Mutating an antibody Fv against a Mucilaginibacter response regulator receiver domain

The surface covered by the binder was a largely hydrophobic helix face and the loops beside it, edged with polar and charged side chains. It belonged to a response regulator receiver domain-containing protein from Mucilaginibacter, and the binder was an antibody Fv. All structures and outcomes here were computed, so the verdicts describe predicted interfaces that no experiment has checked.

Target sequence: MIIPTSAVNTCIIDNNKIYAYGFKKLLSIKDLSNQVTHFDNGSEAIAHLRDPDNAQNLPDIIFLDLSMPVMDGWEFMKEFEEIKSQLGKKISVYILSSSIDSQDIDRAKNIPSISDYIFKPVDVQRLQEIFKDLQGIARQ

Starting Fv: VH: EVQLVESGAEVKKPGSSVKVSCKASGYTFTDYNMHWVRQAPGQGLEWMGGIAPEKQLAYYAQKFQGRVTITADESTSTAYMELSSLRSEDTAVYYCARSDLIQINKMDVWGQGTTVTVSS VL: QSALTQPASVSGSLGQSVTISCTGTSSDVKNLRGVSWYQQHPGKAPNLMIYESNRHSGVSNRFSGSKSGNTASLTISGLQAEDEADYYCSSLLSDDSVVFGGGTKLTVL

Predicted complex (target, then binder):
């Protein structure tokens, strides 16, 4: 019996090192992601995405925190929207935040590149559902 | 069976330090966070801090910042909590508790508690 | 002053139901996240009973957890003598650190 290995590359943009580490470890334990990258802020993440040397290692999914130093999640989204058509790959963005502010939720709903707004801490079942959809079970 | 076994009771003088150990067994040590929670006589539970053992990523309640150091040793599956500059109000039972990596306050297994008495 | 407020005590008769509340009282607990409930008998370590609305393995279905707005509730139905204990709620602060409520002593009459 052959169990398919995940081909999904994940990027975590979150300045909370404890949460980011735990999330990366969980993805490994559940065998949900092939490669996981982590950035402490939006500036490092956007620099990575813009670098043509990284074109073969672009993520399929980004989990994006809103409140970060240097470049917050909204500033990242502004920069991301400017470059996304040049990246040659569809990248799904999920907000993963502790904010319950209705203005943040509504703002995220009005940005088409944002697939969903998820409150921390994330439920493991919800996470598995997201990665199942990305693993291309519907694409073959 | 999942177990957390803490070190024995301590009697300390004011101004000194105490280091409590918590040995984990029955699970993969680095797959969970470890927390330290204390309880003074007749009082409630008070979270002191926690650690993600594999990366030595410790985090602390602001009240204890600067006085507490939480560490972990993967090779012995043991977490440690050291509290410095002890005062009489630090007399308490000190618990270790493991938690889920993402649901970080889901503390599903607790040690038996270590009594630390601070008296002159 | 804990950021989570619980009543100091509650009581109920054998076979009755009781509800213990847990309310966030500061801006750091704008909404309760990761609510967990612990039972502690005298001289014993706390035991996880509920995480959010999910019972921990081995916990009786007489225990249920719920949340509405900034208040979480633990409900214990069919009270038994063994339910007499201290109960603590816990939540995450805005910076993902952990806080416990002050605790509630449940007396079974």
């Amino acid at each position: 019996m052959i169990i398919p290995t995940s081909a999904v590359n994940t990027c975590i943009i979150d300045n909370n090192k404890i949460y980011a580490y735990g999330f990366k470890k969980l993805l490994s334990i559940k065998d949900l992601s092939n490669q996981v990258t982590h950035f402490d802020n939006g500036s490092e993440a956007i620099a990575h995405l813009r670098d043509p040397d990284n074109a073969q290692n672009l993520p399929d999914i980004i989990f994006l925190d809103l409140s970060m130093p240097v470049m917050d999640g909204w500033e990242f989204m502004k920069e991301f929207e400017e470059i996304k058509s040049q990246l040659g790959k569809k990248i799904s963005v999920y907000i993963l935040s502790s904010s319950i502010d209705s203005q943040d939720i509504d703002r995220a709903k009005n940005i088409p590149s944002i697939s969903d707004y998820i409150f921390k801490p994330v439920d493991v079942q919800r996470l598995q559902e997201i990665f199942k959809d990305l693993q291309g079970i519907a694409r073959q | 069976e999942v177990q957390l076994v803490e070190s024995g009771a301590e009697v300390k003088k004011p101004g000194s330090s105490v280091k409590v150990s918590c040995k984990a067994s029955g699970y993969t040590f680095t797959d969970y966070n470890m927390h330290w929670v204390r309880q003074a006589p007749g009082q409630g539970l008070e979270w002191m801090g926690g650690i993600a053992p594999e990366k030595q990523l410790a985090y602390y309640a602001q009240k204890f910042q600067g006085r507490v150091t939480i560490t972990a040793d993967e090779s012995t599956s043991t977490a440690y909590m050291e509290l410095s500059s002890l005062r009489s109000e630090d007399t308490a039972v000190y618990y270790c508790a493991r938690s889920d990596l993402i649901q970080i306050n889901k503390m599903d297994v607790w040690g038996q508690g270590t009594t630390v008495t601070v008296s002159s | 002053q804990s950021a989570l407020t619980q009543p100091a005590s509650v009581s109920g008769s054998l076979g009755q139901s009781v509800t213990i509340s847990c309310t966030g009282t500061s801006s750091d607990v704008k909404n309760l996240r990761g609510v967990s409930w612990y039972q502690q008998h005298p001289g014993k370590a706390p035991n996880l009973m509920i995480y959010e609305s999910n019972r921990h393995s081995g916990v009786s279905n007489r225990f249920s957890g719920s949340k509405s707005g900034n208040t979480a509730s633990l409900t214990i139905s069919g009270l038994q003598a063994e339910d007499e204990a201290d109960y603590y709620c816990s939540s995450l602060l805005s910076d993902d650190s952990v806080v416990f409520g002050g605790g509630t002593k449940l007396t079974v009459l």

Numbering is sequential along each chain and follows no antibody scheme. Binder residues carry VH or VL, and residues without a chain label are the target's. Each variant was made from the best design so far, the incumbent, and compared with it.

The first variant, VL Arg33Tyr, replaced a CDR-L1 arginine that lay against Ser98 and hydrogen-bonded to the backbone of Lys120. It underperformed the starting design in silico and was dropped. The tyrosine could not be placed reliably, so loss of that hydrogen bond was only a possible cause.

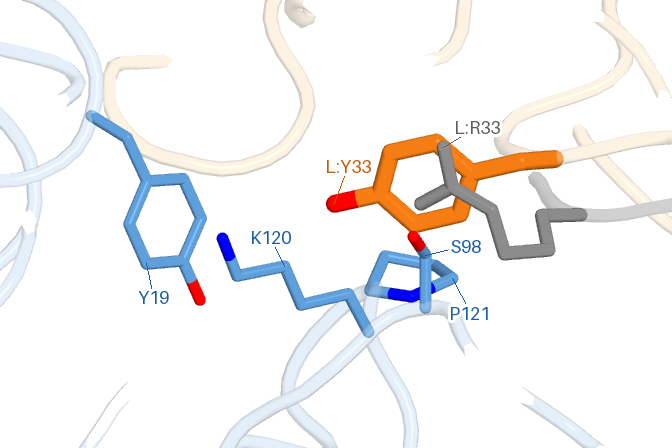
VL Arg33Tyr near Tyr19, Ser98, Lys120 and Pro121, with the old side chain gray, the new one orange and target residues blue. Here and below, any dashes link polar atoms that lie close in one sampled model; a bond that most other predictions lack is treated as absent in the text.

VH Met107Phe changed a CDR-H3 residue that had no lasting contact with the target. The variant outperformed the start in silico and became the incumbent. Phenylalanine stayed off the target too, while VH Leu57 lost contact with Tyr21 and VH Ile102 with Gly22. The contacts did not explain the gain, though the ring may have supported the base of the loop.

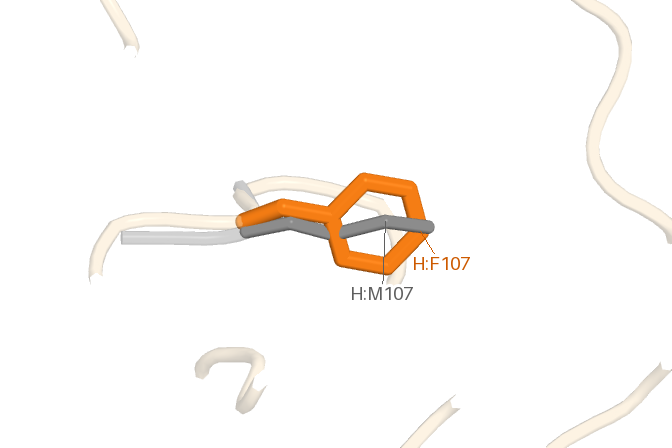
VH Met107Phe, with no target residue close enough to draw.

VH Ile102Leu altered a CDR-H3 side chain nestled among Tyr19, Phe23, Leu26 and Val122. Leucine outperformed isoleucine in silico and was kept. It still met Tyr19, Phe23 and Leu26, but no longer Val122. Since the two residues are isomers, shape probably mattered: branching farther from the backbone may have suited this hydrophobic patch.

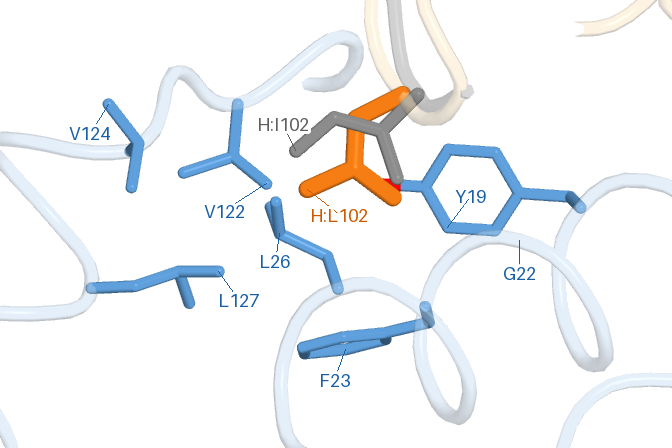
VH Ile102Leu among Tyr19, Phe23, Leu26 and Val122.

VH Glu54Val was paired with VL Gly34Trp. The CDR-H2 glutamate had rested on Tyr21, hydrogen-bonded to it and formed a salt bridge with Lys25, while the CDR-L1 glycine only grazed Pro121. In silico the pair underperformed badly and was discarded. Neither new residue had a dependable modelled position. Lost polar bonds or crowding by tryptophan could each have been responsible.

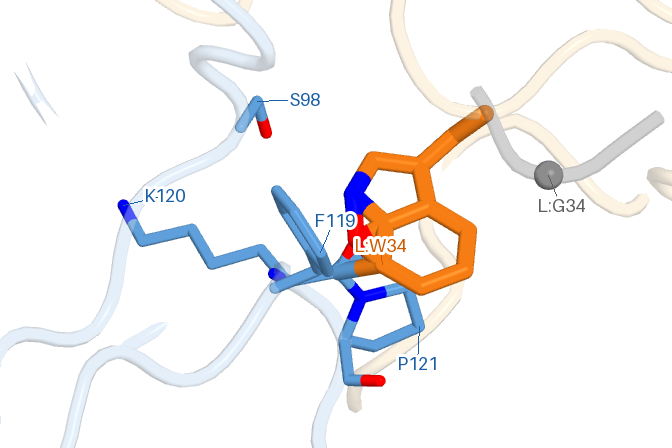
VL Gly34Trp beside Ser98, Phe119, Lys120 and Pro121.

VH Gln56Asn in CDR-H2 and VL Leu93Ile in CDR-L3 replaced residues with no steady hold on the target. Together they outperformed the incumbent in silico, and both were carried forward. Neither engaged the target itself, but VH Leu102 now reached Gly22, and VL Asp95 met Asn16 while nearing the like-charged Asp14. VH Glu54 stopped resting on Tyr21. A small resettling of the loops may have helped, though neither mutation could be credited alone.

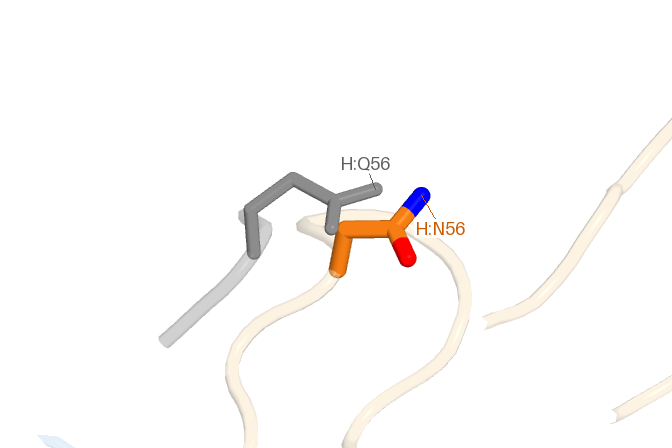
VH Gln56Asn, with no target residue within drawing range.

VL Ser53Thr added a methyl group to a CDR-L2 residue lacking a regular target partner. The variant was about level with the incumbent in silico and was not adopted. Threonine found no partner either, which probably explained the indifference.

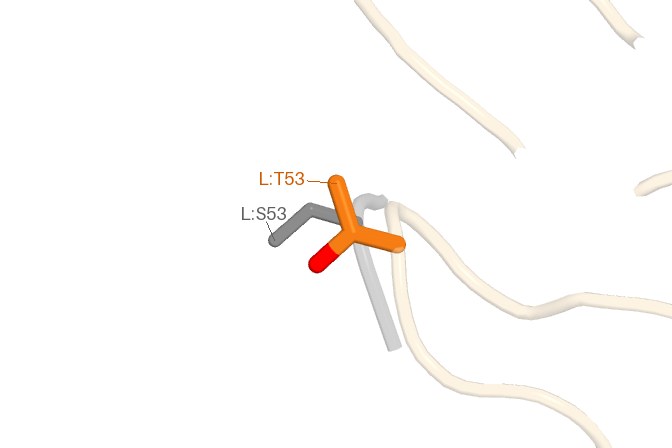
VL Ser53Thr, with no target residue near enough to show.

VL Val98Ala shortened a CDR-L3 side chain that made no persistent target contact. Performance in silico was essentially unchanged, and valine stayed. Alanine also sat clear of the target, suggesting that the interface did not depend on this bulk.

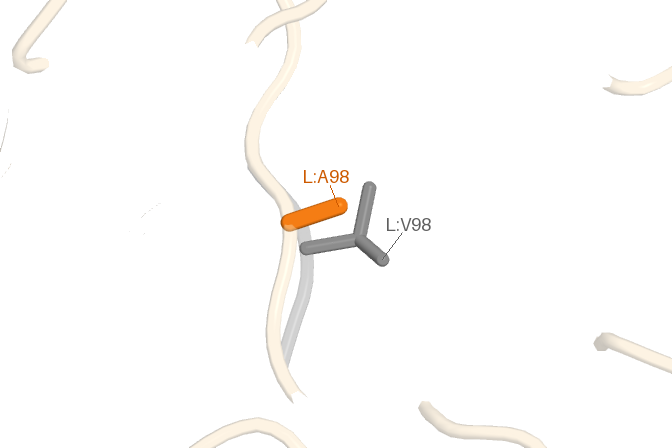
VL Val98Ala, with the target too distant to be drawn.

VH Thr30Glu came with VL Asp95Asn. The CDR-H1 threonine had brushed Tyr21 and Lys25. The CDR-L3 aspartate, close to Asp14, had lain against Asn16, Tyr19 and Lys120, forming a salt bridge with the lysine. This variant underperformed in silico and was set aside. Glutamate remained as peripheral as threonine, while asparagine kept Asn16 and Tyr19 but lost Lys120. The salt bridge may have been worth more than relief from repulsion by Asp14, although the VH mutation could have contributed.

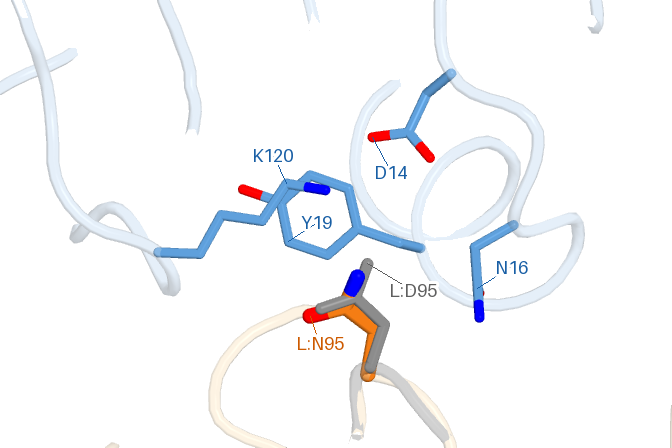
VL Asp95Asn near Asp14, Asn16, Tyr19 and Lys120.

VH Leu101Thr and VH Leu102Thr made CDR-H3 more polar. The first leucine had covered Gly22, Lys25 and Leu26, and the second Tyr19, Gly22, Phe23 and Leu26. The variant roughly matched the incumbent in silico, so the leucines remained. VH Thr101 gave up Leu26 but hydrogen-bonded to the Gly22 backbone, and VH Thr102 kept its predecessor's partners. The new bond may have offset the smaller hydrophobic surface.

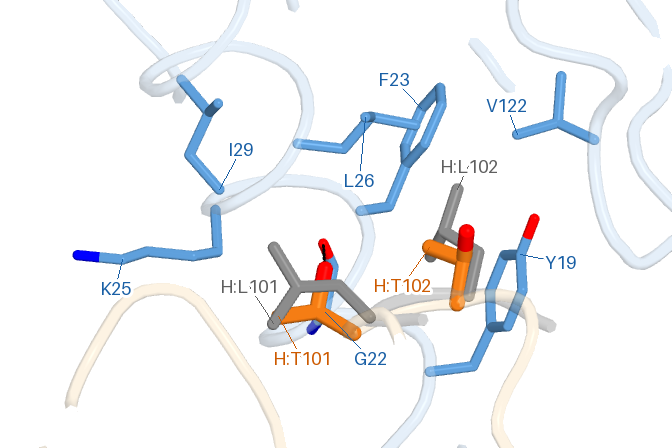
VH Leu101Thr and VH Leu102Thr beside Tyr19, Gly22, Phe23, Lys25 and Leu26.

Next came VH Glu54Tyr with VH Ser99Gly. The glutamate still had its hydrogen bond to Tyr21 and salt bridge to Lys25, whereas the CDR-H3 serine had no stable target contact. Outperforming in silico, this variant became the incumbent. Tyrosine lay across Tyr21, Gly22 and Lys25 and hydrogen-bonded to the Gly22 backbone. The new glycine stayed off the target, and VH Ala52 lost Tyr21. Lacking a side chain, Gly22 plausibly left room for a ring against the helix, but added freedom in CDR-H3 could also have produced the gain.

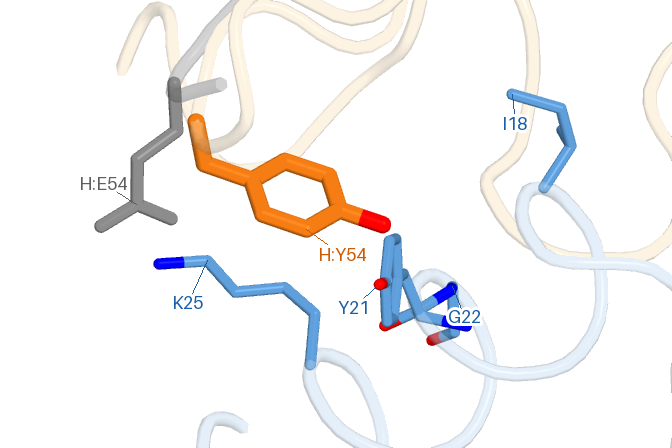
VH Glu54Tyr beside Ile18, Tyr21, Gly22 and Lys25.

VH Tyr59Met was combined with the reversion VH Leu102Ile. The CDR-H2 tyrosine had leaned on Ile18, and the leucine on Tyr19, Gly22, Phe23 and Leu26. The combination underperformed by a wide margin in silico and was rejected. Methionine still touched Ile18, and isoleucine traded Gly22 for Val122. VH Gln103 lost Pro121, and VL Asp95 drew away from Asp14 and Asn16. The earlier preference for leucine suggested that the reversion bore part of the cost.

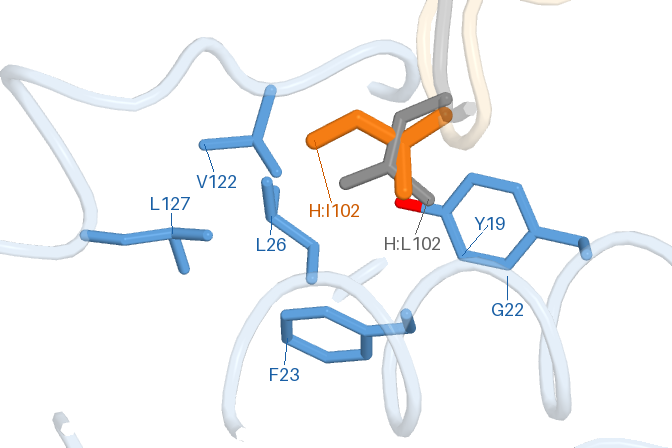
VH Leu102Ile among Tyr19, Gly22, Phe23, Leu26 and Val122.

VH Tyr59Ile then changed only the ring that leaned on Ile18. It heavily underperformed in silico, and tyrosine stayed. Isoleucine maintained that contact, yet VH Leu102 lost Gly22 and VL Asp95 again left Asp14 and Asn16. A hydrophobic contact alone was apparently insufficient, and the broad ring may have helped seat the whole Fv.

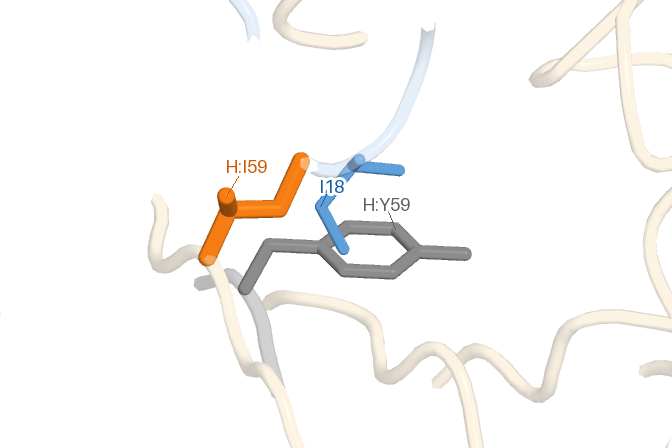
VH Tyr59Ile next to Ile18.

VH Tyr59Thr and VL Asp96Asn altered two neighbours of Ile18, of which the CDR-L3 aspartate also hydrogen-bonded to Asn16. The incumbent far outperformed this variant in silico and was retained. Threonine scarcely reached Ile18, asparagine only skimmed Asn16, and contacts from VH Leu102 to Gly22 and VL Asp95 to Asn16 disappeared. Removing the ring was a likely cause, leaving the asparagine's share uncertain.

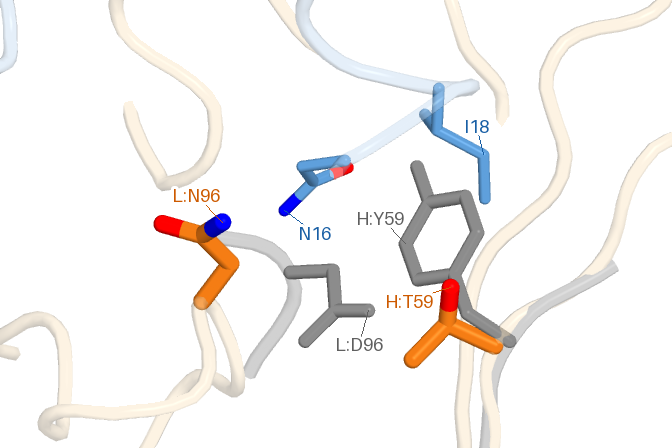
VH Tyr59Thr and VL Asp96Asn near Asn16 and Ile18, with the old binder overlaid on the new pose.

VH Tyr54Gln and VL Asp95Tyr replaced the ring over Tyr21, Gly22 and Lys25 and the aspartate paired with Lys120. The result underperformed severely in silico and was not kept. Glutamine hydrogen-bonded to Tyr21 and Lys25. The new tyrosine touched Tyr19, Lys120 and Pro121 and bonded to the Lys120 backbone. VH Ala52 regained Tyr21, VL Arg33 moved from Ser98 to Phe119, and VL Asp96 lost its bond to Asn16. The new hydrogen bonds seemingly could not repay the lost packing and charge pairing.

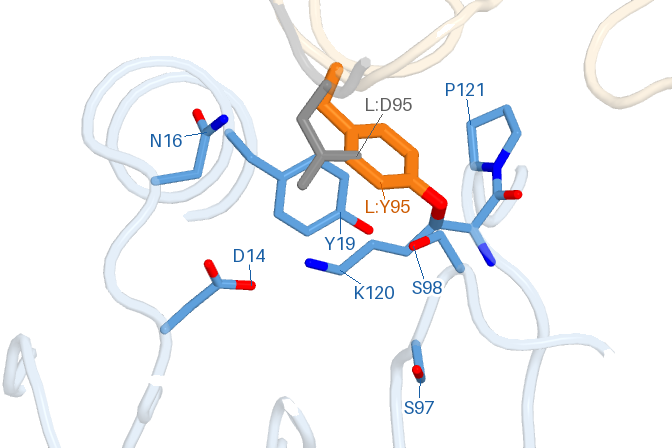
VL Asp95Tyr near Asp14, Asn16, Tyr19, Lys120 and Pro121.

VH Asp31Tyr accompanied the reversion VH Tyr54Glu. The CDR-H1 aspartate had touched Ile29 and formed a salt bridge with Lys25, and the tyrosine had spanned Tyr21, Gly22 and Lys25. In silico it was a near tie, and the incumbent stood. VH Tyr31 kept only Ile29, VH Glu54 recovered its bonds to Tyr21 and Lys25, and VH Ala52 met Tyr21 again. Both arrangements offered Lys25 an acidic partner, perhaps making them interchangeable.

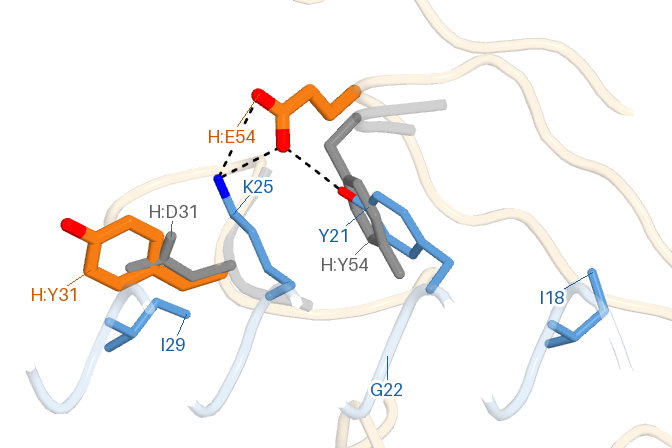
VH Asp31Tyr and VH Tyr54Glu beside Tyr21, Gly22, Lys25 and Ile29.

VL Asn31Phe and VL Asp95Trp put aromatics in place of a CDR-L1 asparagine touching Ile100 and the aspartate lying against Asn16, Tyr19 and Lys120. They underperformed in silico and were dropped. Phenylalanine kept Ile100, while tryptophan spread over Tyr19, Ser98, Lys120 and Pro121 without a salt bridge. VL Tyr51 replaced VL Leu92 against Pro121, and VL Asp96 lost its bond to Asn16. Bulk again appeared a poor substitute for charge.

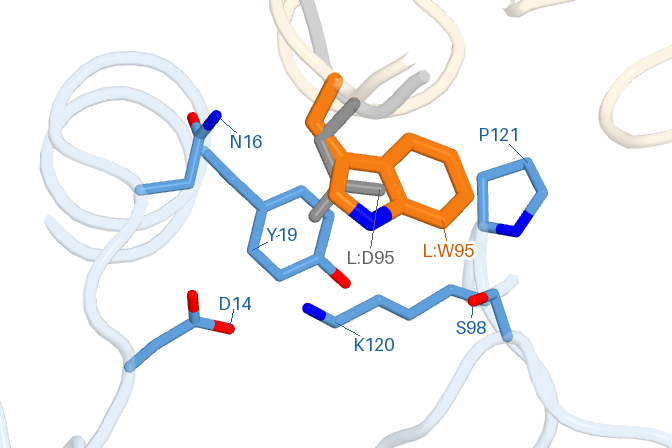
VL Asp95Trp near Asn16, Tyr19, Ser98, Lys120 and Pro121.

The best design overall carried VH Glu54Tyr, VH Gln56Asn, VH Ser99Gly, VH Ile102Leu, VH Met107Phe and VL Leu93Ile. It far outperformed the start in silico, and its interface was predicted with confidence.

Final Fv: VH: EVQLVESGAEVKKPGSSVKVSCKASGYTFTDYNMHWVRQAPGQGLEWMGGIAPYKNLAYYAQKFQGRVTITADESTSTAYMELSSLRSEDTAVYYCARGDLLQINKFDVWGQGTTVTVSS VL: QSALTQPASVSGSLGQSVTISCTGTSSDVKNLRGVSWYQQHPGKAPNLMIYESNRHSGVSNRFSGSKSGNTASLTISGLQAEDEADYYCSSLISDDSVVFGGGTKLTVL

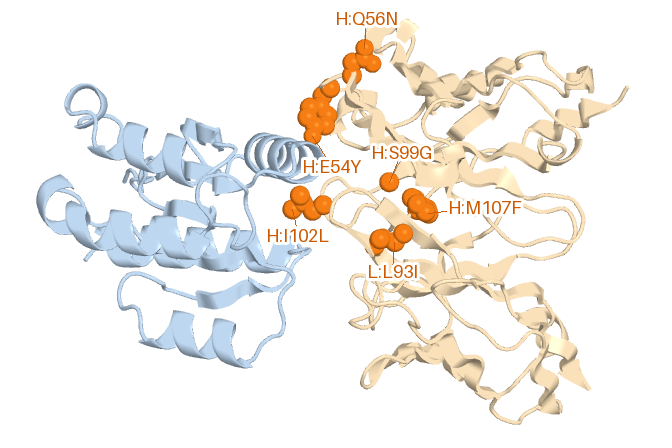
The final complex, with the target pale blue, the binder pale orange and side chains that differ from the start as orange spheres.

The predictions favored a binder that covered the helix from Ile18 to Ile29 and paired acids with the flanking lysines. At the centre, VH Leu101 and VH Leu102 covered the patch around Gly22 and Leu26. Leucine beat isoleucine at VH 102, though threonines at both positions were tolerated. Against Ile18, tyrosine was preferred at VH 59, and every variant with a smaller, nonaromatic residue there fared far worse. Near Lys25, an acid and a tyrosine at VH 31 and VH 54 served about equally in either arrangement tested.

Along the target's loops, the predictions favored arginine over tyrosine at VL 33, with VL Asp95 facing Lys120 and VL Asp96 facing Asn16, although the evidence for both aspartates came from paired mutations. Away from direct contact, phenylalanine at VH 107 helped. The changes to avoid, as modelled, were removing the ring at VH 59 and, less certainly, neutralizing VL 95 or crowding large aromatics around Lys120 and Pro121.